Engineer: This site on the bacterial endoribonuclease YbeY mixes aromatic and methionine side chains with acidic and basic ones. How does a small helical binder cover the greasy parts while satisfying the charges beside them?

The target is: MPVVLQNRQRMVTIDRAWLRRTAEAVLSAARADNAELSLEVVSDQRMRALNRRYLSKDRATDVLAFPMMKRGQICFSRGEINLPPLLLGDVVISAPTARRQAAELGHGLREELRRLLVHGVLHLLGYDHERGPYDAALMARRERAILKTID

The starting binder is: MSEEERRRVAEELIRRKSSASSAEELARRLREVLGSDPLTENAARGVARVYFSLGLEQAVDVLSNAGESMGLFENSDNLRKYLGES

Backbone model:
Amino acid sequence: MPVVLQNRQRMVTIDRAWLRRTAEAVLSAARADNAELSLEVVSDQRMRALNRRYLSKDRATDVLAFPMMKRGQICFSRGEINLPPLLLGDVVISAPTARRQAAELGHGLREELRRLLVHGVLHLLGYDHERGPYDAALMARRERAILKTID
Amino acid sequence: MSEEERRRVAEELIRRKSSASSAEELARRLREVLGSDPLTENAARGVARVYFSLGLEQAVDVLSNAGESMGLFENSDNLRKYLGES
């Protein structure tokens, strides 16, 4: 299976089977089915600790992404040799923050998790909405396309 | 730390542990230096798979990129001690 899923919190009930299938669908829609994703669902406390330890930020957020490869090093057209699955990196989602955001936006937790997961995976693939308006528009367009595909 | 310095640290670490007989053993040895939190464990596992499948150069690329994205080399007291021994 291309998705390694770990749930490290108990404040929010997570349907692990659904989340794994959703992550696999996201990878397929992004044309990254030959890749491996590590997905971790955490508390706000764990998220704050990760931000502080790895990104020098002392706050919780909704999703973090830690890519293993630089943009331009990712190739999905090569299947010649029994190469191991490409490890894209890690996506970390705060379940309590996702639940709060879902409530604020007026949609369900599953829809919010879907959105955060797509966002994180696109970061692993080299999209970066913080580089400027063009990159932000590009990422948003890709997010919308993937979300429509996995609906 | 510059990209050149990250690559040099990555190469030295992998070379020192490359006597491992399998990707699992190499990943374990890398975790002993880099740390055992889940993100670092995943990075070590990925680097080890690349080493045994593609070789040193590609494994150095992967570890260097993970070091950049995660600050592994700047934020690991164990790694600083380990490299200080050389």

Analyst: We can judge each variant against the incumbent, the best design so far. All structures and binding outcomes here are computed, and none has been tested experimentally.

Engineer: Is S53N/N65L/S69D something I'd regret ordering?

Analyst: Probably; predicted binding gets far worse, with no reliable pose. In the incumbent, Ser53 rests on target Pro84, and Asn65 lies against target Lys70 and hydrogen-bonds to Gln73. Leucine cannot make that bond, and Asp69 puts charge near the target's Phe66. Either could hurt, but the round doesn't separate the substitutions.

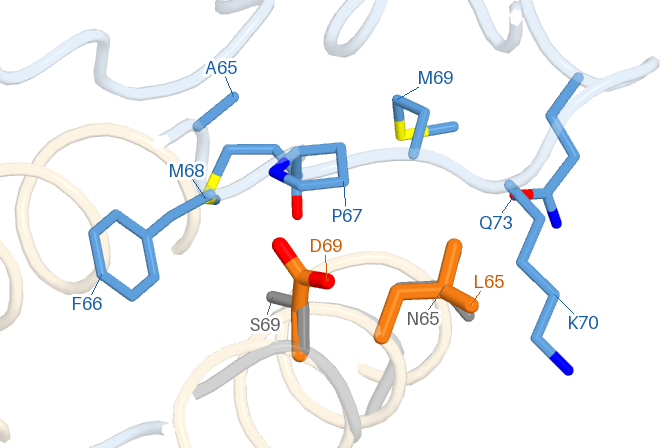
N65L and S69D overlaid on the earlier pose near target Phe66, Lys70 and Gln73, with old side chains gray, new ones orange and target residues blue. In every panel, a dashed line is a polar contact in that particular model; the text follows the consensus of the predictions, so the two can differ.

Engineer: How would P38H/R49D/N75Y change engagement with the target?

Analyst: It is predicted to weaken sharply, leaving no dependable placement. Binder Arg49 forms a salt bridge with target Glu36, so aspartate plausibly turns attraction into repulsion. The variant also replaces Asn75, which bonds to the target's Arg53 backbone, and the lightly engaged Pro38.

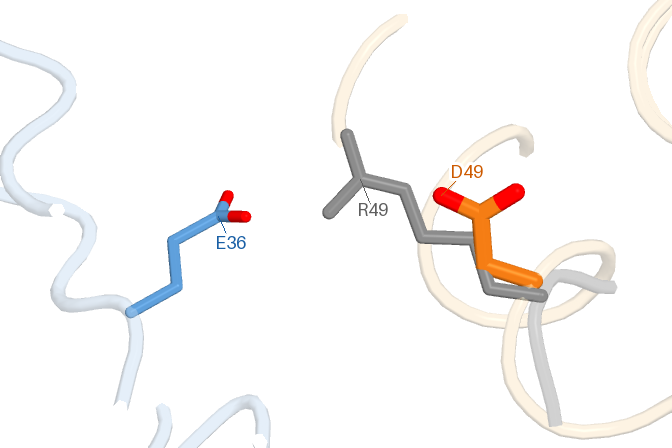
R49D overlaid on the earlier pose beside target Glu36.

Engineer: Does the R45L/N75Q variant still hold on as well?

Analyst: No, it is expected to hold less well, and its pose is uncertain. Binder Arg45 also pairs with target Glu36, which leucine cannot do. Glutamine keeps the amide of Asn75, though its extra length may misplace it.

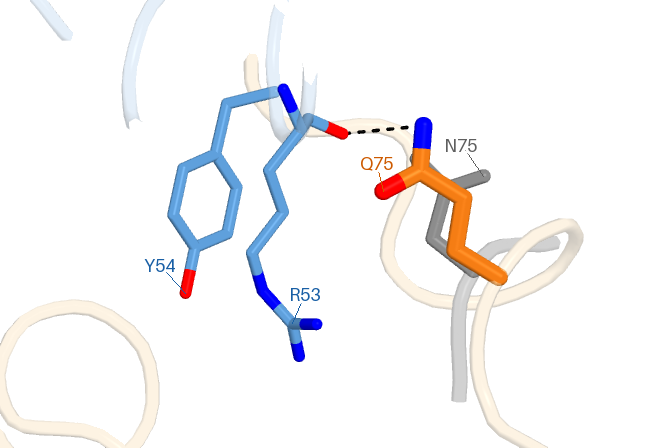
N75Q near target Arg53 and Tyr54.

Engineer: Would I regret ordering A43W/S53A?

Analyst: Not really; predicted binding is about the same, so the incumbent stays. Binder Ala43 sits against target Met68. Tryptophan extends that to Phe66 and Pro67 and hydrogen-bonds to Asp90, while Ala53 keeps serine's contact with target Pro84. The added contacts bring no evident gain.

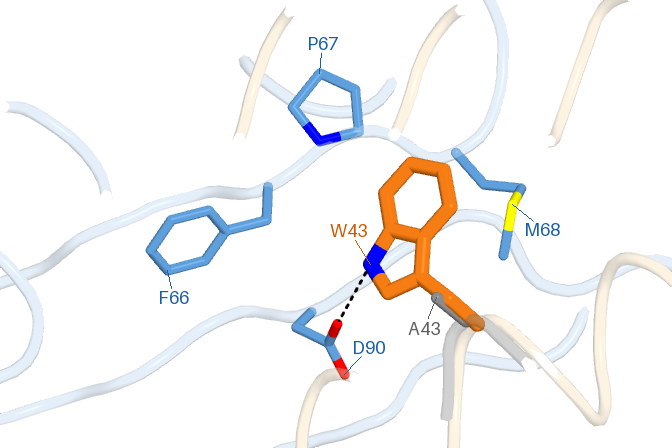
A43W among target Phe66, Pro67, Met68 and Asp90.

Engineer: What does E68Y/L72R do to engagement?

Analyst: It weakens in the model, and no trustworthy pose emerges. Tyrosine removes the charge that pairs binder Glu68 with target Lys70, a plausible cost. Leu72, in a binder loop, has no stable target contact to lose, though arginine might disturb that loop.

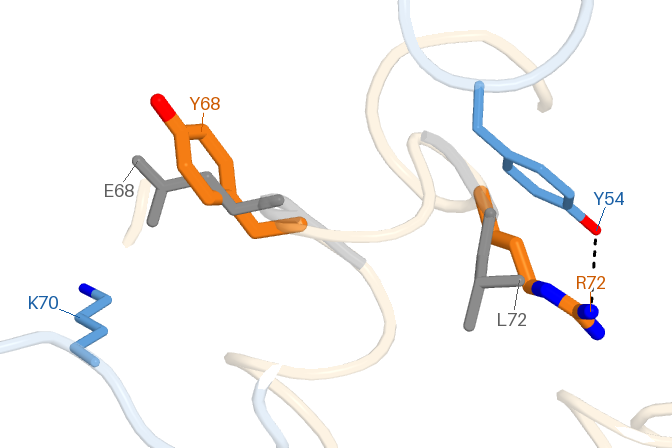
E68Y and L72R with target Tyr54 and Lys70.

Engineer: Does G46L/E68Y keep its grip?

Analyst: No, the predicted grip is far weaker, with no credible pose. The bridge to target Lys70 is again forfeited. Binder Gly46, in helix 3, only grazes target Leu87, and the larger drop suggests there may be little room for leucine.

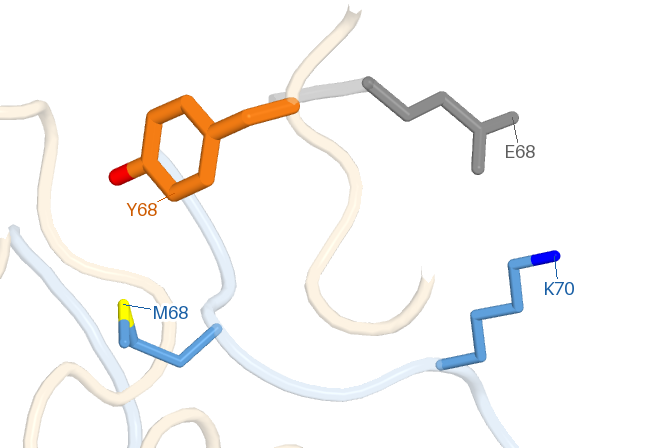
E68Y overlaid on the earlier pose near target Met68 and Lys70.

Engineer: Is L54F/A66R/N75A an order I'd regret?

Analyst: No, predicted binding improves, and this becomes the incumbent. Binder Ala66, in helix 4, only brushes target Met68. Arginine lies along Phe66 and Met68, bonds to the Phe66 backbone and forms a salt bridge with Asp90, suiting a greasy patch with an acid beside it. Binder Phe54 keeps leucine's contact with target Leu83, and Ala75 trades the backbone bond for packing on target Tyr54. Binder Ala43 loses its contact. The credit belongs to the set.

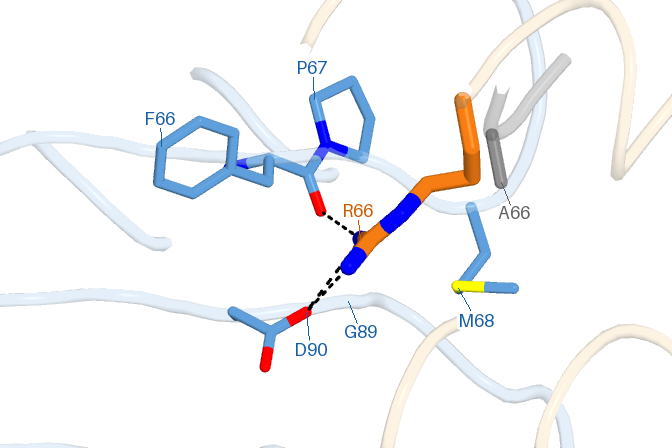
A66R with target Phe66, Met68 and Asp90.

Engineer: How does S53A/R66A affect engagement?

Analyst: Computed engagement weakens. Ala66 still meets target Met68 but loses Phe66 and Asp90, and new contacts from binder Asp37, Ala43 and Ser69 don't compensate. Position 53 is marginal with either residue, and S53A appeared earlier in a neutral pair, so losing the arginine is the likelier cause.

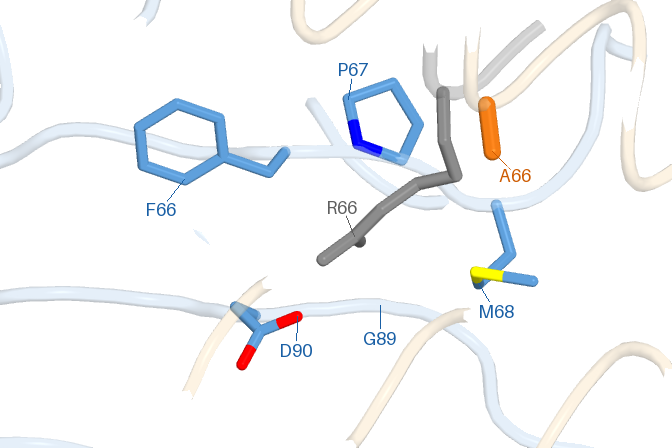
R66A with target Phe66, Met68 and Asp90.

Engineer: Does K17L/G71H hold on as well as the incumbent?

Analyst: Yes, and even better by prediction, so both substitutions carry forward. Binder position 17, in helix 1, makes no lasting target contact either way. Loop residue Gly71 skims target Tyr54, and histidine also skims Leu55 and Ser56. Binder Asn65 regains its bond to target Gln73. These modest changes only partly explain the gain.

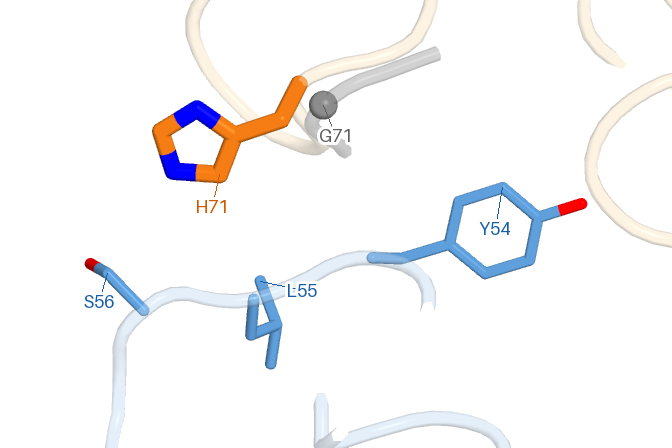
G71H beside target Tyr54, Leu55 and Ser56.

Engineer: Would R45K/H71M be a regrettable order?

Analyst: Probably; modelled binding gets worse. Binder Lys45 preserves the bridge to target Glu36, but Met71 loses histidine's light contacts. Binder Asp37, Ser69 and Met70 also lose packing on target Tyr54, Pro67 and Phe66, respectively. Histidine may help seat this region, though lysine could share the blame.

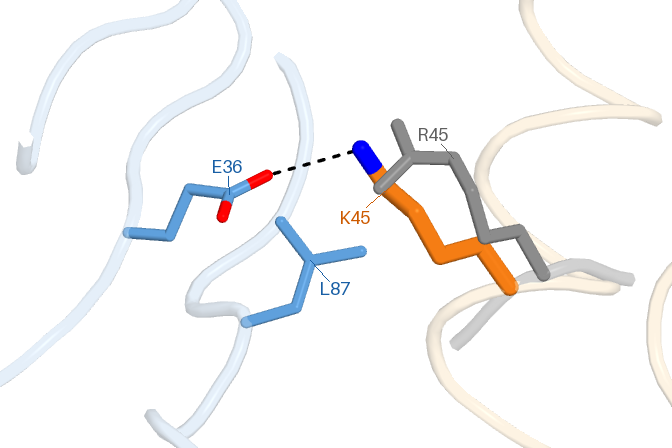
R45K near target Glu36 and Leu87.

Engineer: How would D37E/H71S change engagement?

Analyst: It is predicted to fall steeply. Binder Asp37 pairs with target Arg46 and both bonds to and packs against Tyr54. The longer glutamate keeps only the salt bridge, suggesting that reach matters alongside charge. Ser71 has no steady contact, and binder Glu68, Ser69 and Met70 each lose an interaction.

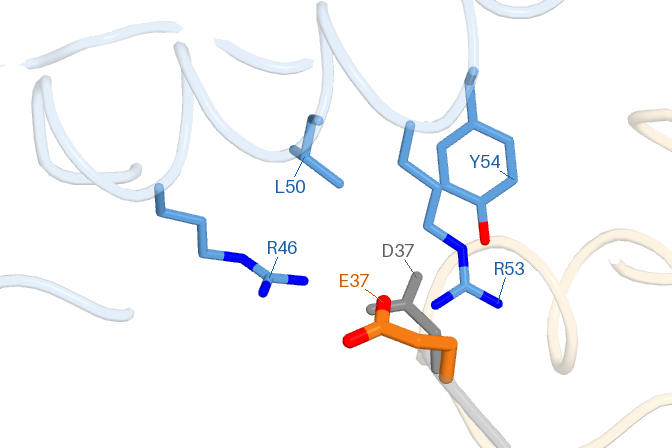
D37E among target Arg46, Leu50, Arg53 and Tyr54.

Engineer: Does H71N/L72P hold the target as well?

Analyst: No, it is expected to hold far less well. Binder Asn71 grazes only target Tyr54, and Pro72 loses leucine's slight touch there, perhaps by bending the loop. Binder Arg49 gains contacts at target Pro84 and Pro85, but binder Asp37, Asn42 and Phe54 lose packing.

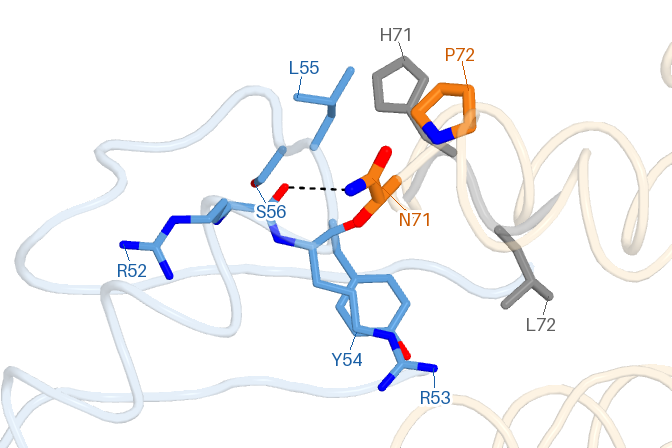
H71N and L72P near target Arg53, Tyr54, Leu55 and Ser56.

Engineer: Would I be sorry to order V62A/G84E?

Analyst: No, predicted binding improves, giving a new incumbent. Binder Val62 presses on target Met68, whereas alanine only brushes Met68 and Met69. Binder Val50 and Phe54 now reach target Ile74, and Arg49 bonds to the Pro85 backbone, although Arg66 loses packing on Phe66. The smaller side chain may let the surfaces resettle. Binder position 84 has no steady contact before or after, but glutamate could stabilize helix 5.

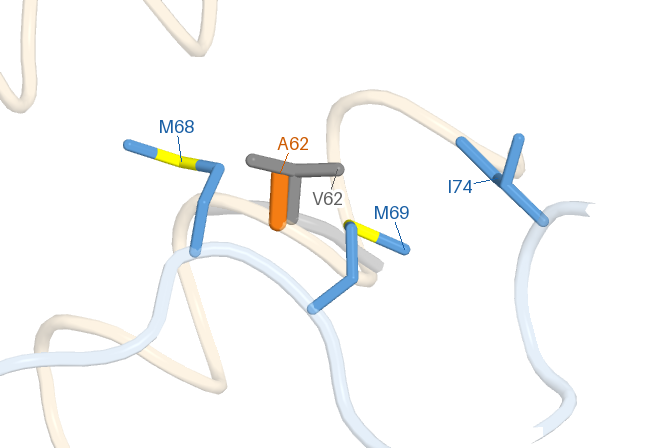
V62A beside target Met68, Met69 and Ile74.

Engineer: What happens to engagement with S53I/D61Q?

Analyst: It weakens in the prediction. Binder Ile53 packs against target Leu83 and Leu86, which serine only grazes, but Gln61 loosens aspartate's contact with target Gln73. Binder Val50, Phe54 and Gln58 all lose target Ile74, so a local gain seems to come at a wider cost.

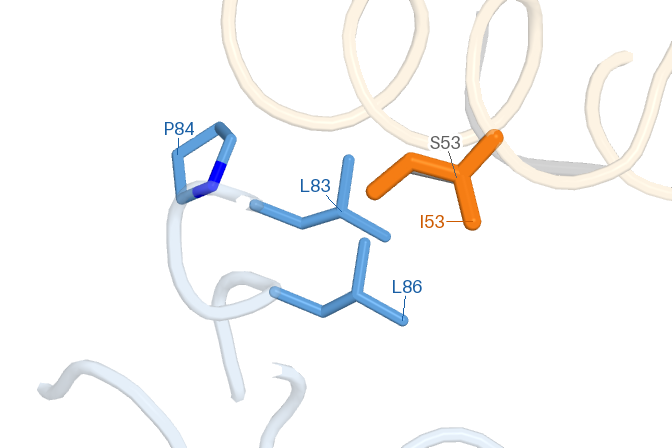
S53I near target Leu83, Pro84 and Leu86.

Engineer: Does L39K/N65M hang on as well?

Analyst: No, its predicted hold is far poorer, without a reliable pose. Binder Leu39 nestles among target Leu50, Tyr54, Phe66 and Asp90, a mostly hydrophobic setting where lysine's charge is probably costly. Methionine also cannot reproduce the hydrogen bonds from binder Asn65 to target Gln73 and the Met68 backbone.

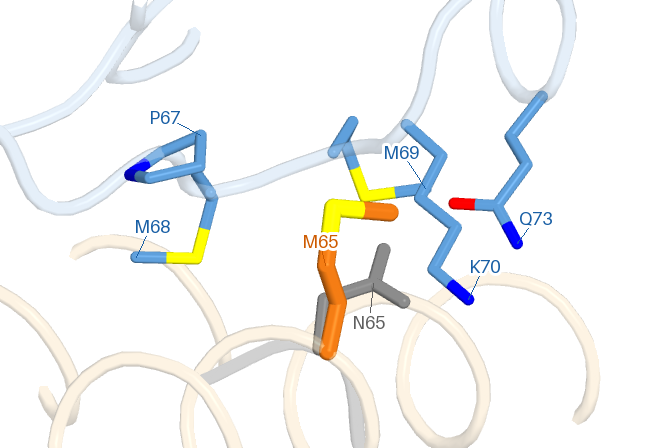
N65M overlaid on the earlier pose near target Met68, Met69, Lys70 and Gln73.

Engineer: Is D37V/G46F/M70V one I'd regret ordering?

Analyst: Probably; predicted binding gets far worse, and the placement is unresolved. Valine cannot supply the bridges from binder Asp37 to target Arg46 and Arg53, or its bond to Tyr54. Val70 may be too short to follow methionine onto target Tyr54 and Phe66, and Phe46 may crowd target Met68 and Leu87.

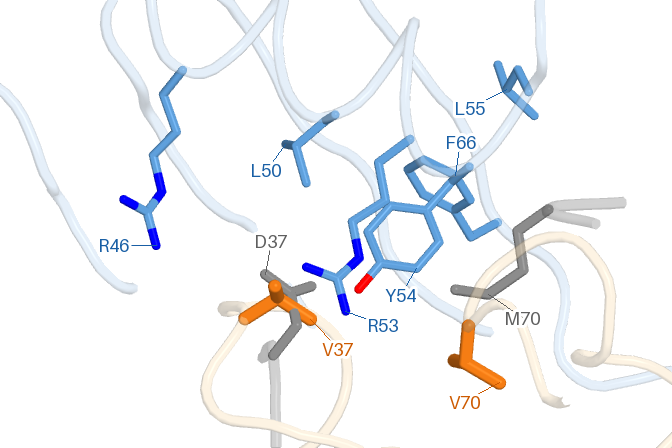
D37V and M70V with target Arg46, Arg53, Tyr54 and Phe66.

Engineer: Which design comes out best?

Analyst: The one carrying K17L/L54F/V62A/A66R/G71H/N75A/G84E. Its predicted binding is far better than the start's, and its modelled interface is confident.

Its sequence is: MSEEERRRVAEELIRRLSSASSAEELARRLREVLGSDPLTENAARGVARVYFSFGLEQAVDALSNRGESMHLFEASDNLRKYLEES

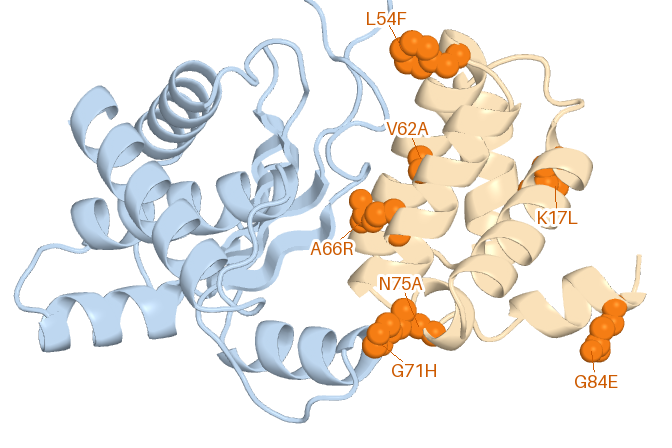
The final complex, with the target pale blue, the binder pale orange and side chains that differ from the start as orange spheres.

Engineer: So what does this target want from a binder?

Analyst: The predictions favor hydrophobic cover on the target's Tyr54 and Phe66, supplied by binder Leu39 and Met70, with His71 and Ala75 also meeting Tyr54. The target's Ile74 takes further packing from binder Val50, Phe54 and Gln58.

Around those patches, they favor matched charges and well-placed polar groups. Binder Asp37 faces target Arg46 and Arg53, Arg45 and Arg49 face Glu36, Arg66 reaches Asp90, and Glu68 meets Lys70. The amide of binder Asn42 bonds to target Ser38 and Asp90, and that of Asn65 to Gln73 and the Met68 backbone.

They favor keeping binder positions 46 and 62 small, and disfavor charge at 39, a longer acid at 37, replacing His71 and stripping away salt bridges or the Asn65 amide. Since every substitution comes with others, these preferences for single positions remain inferences.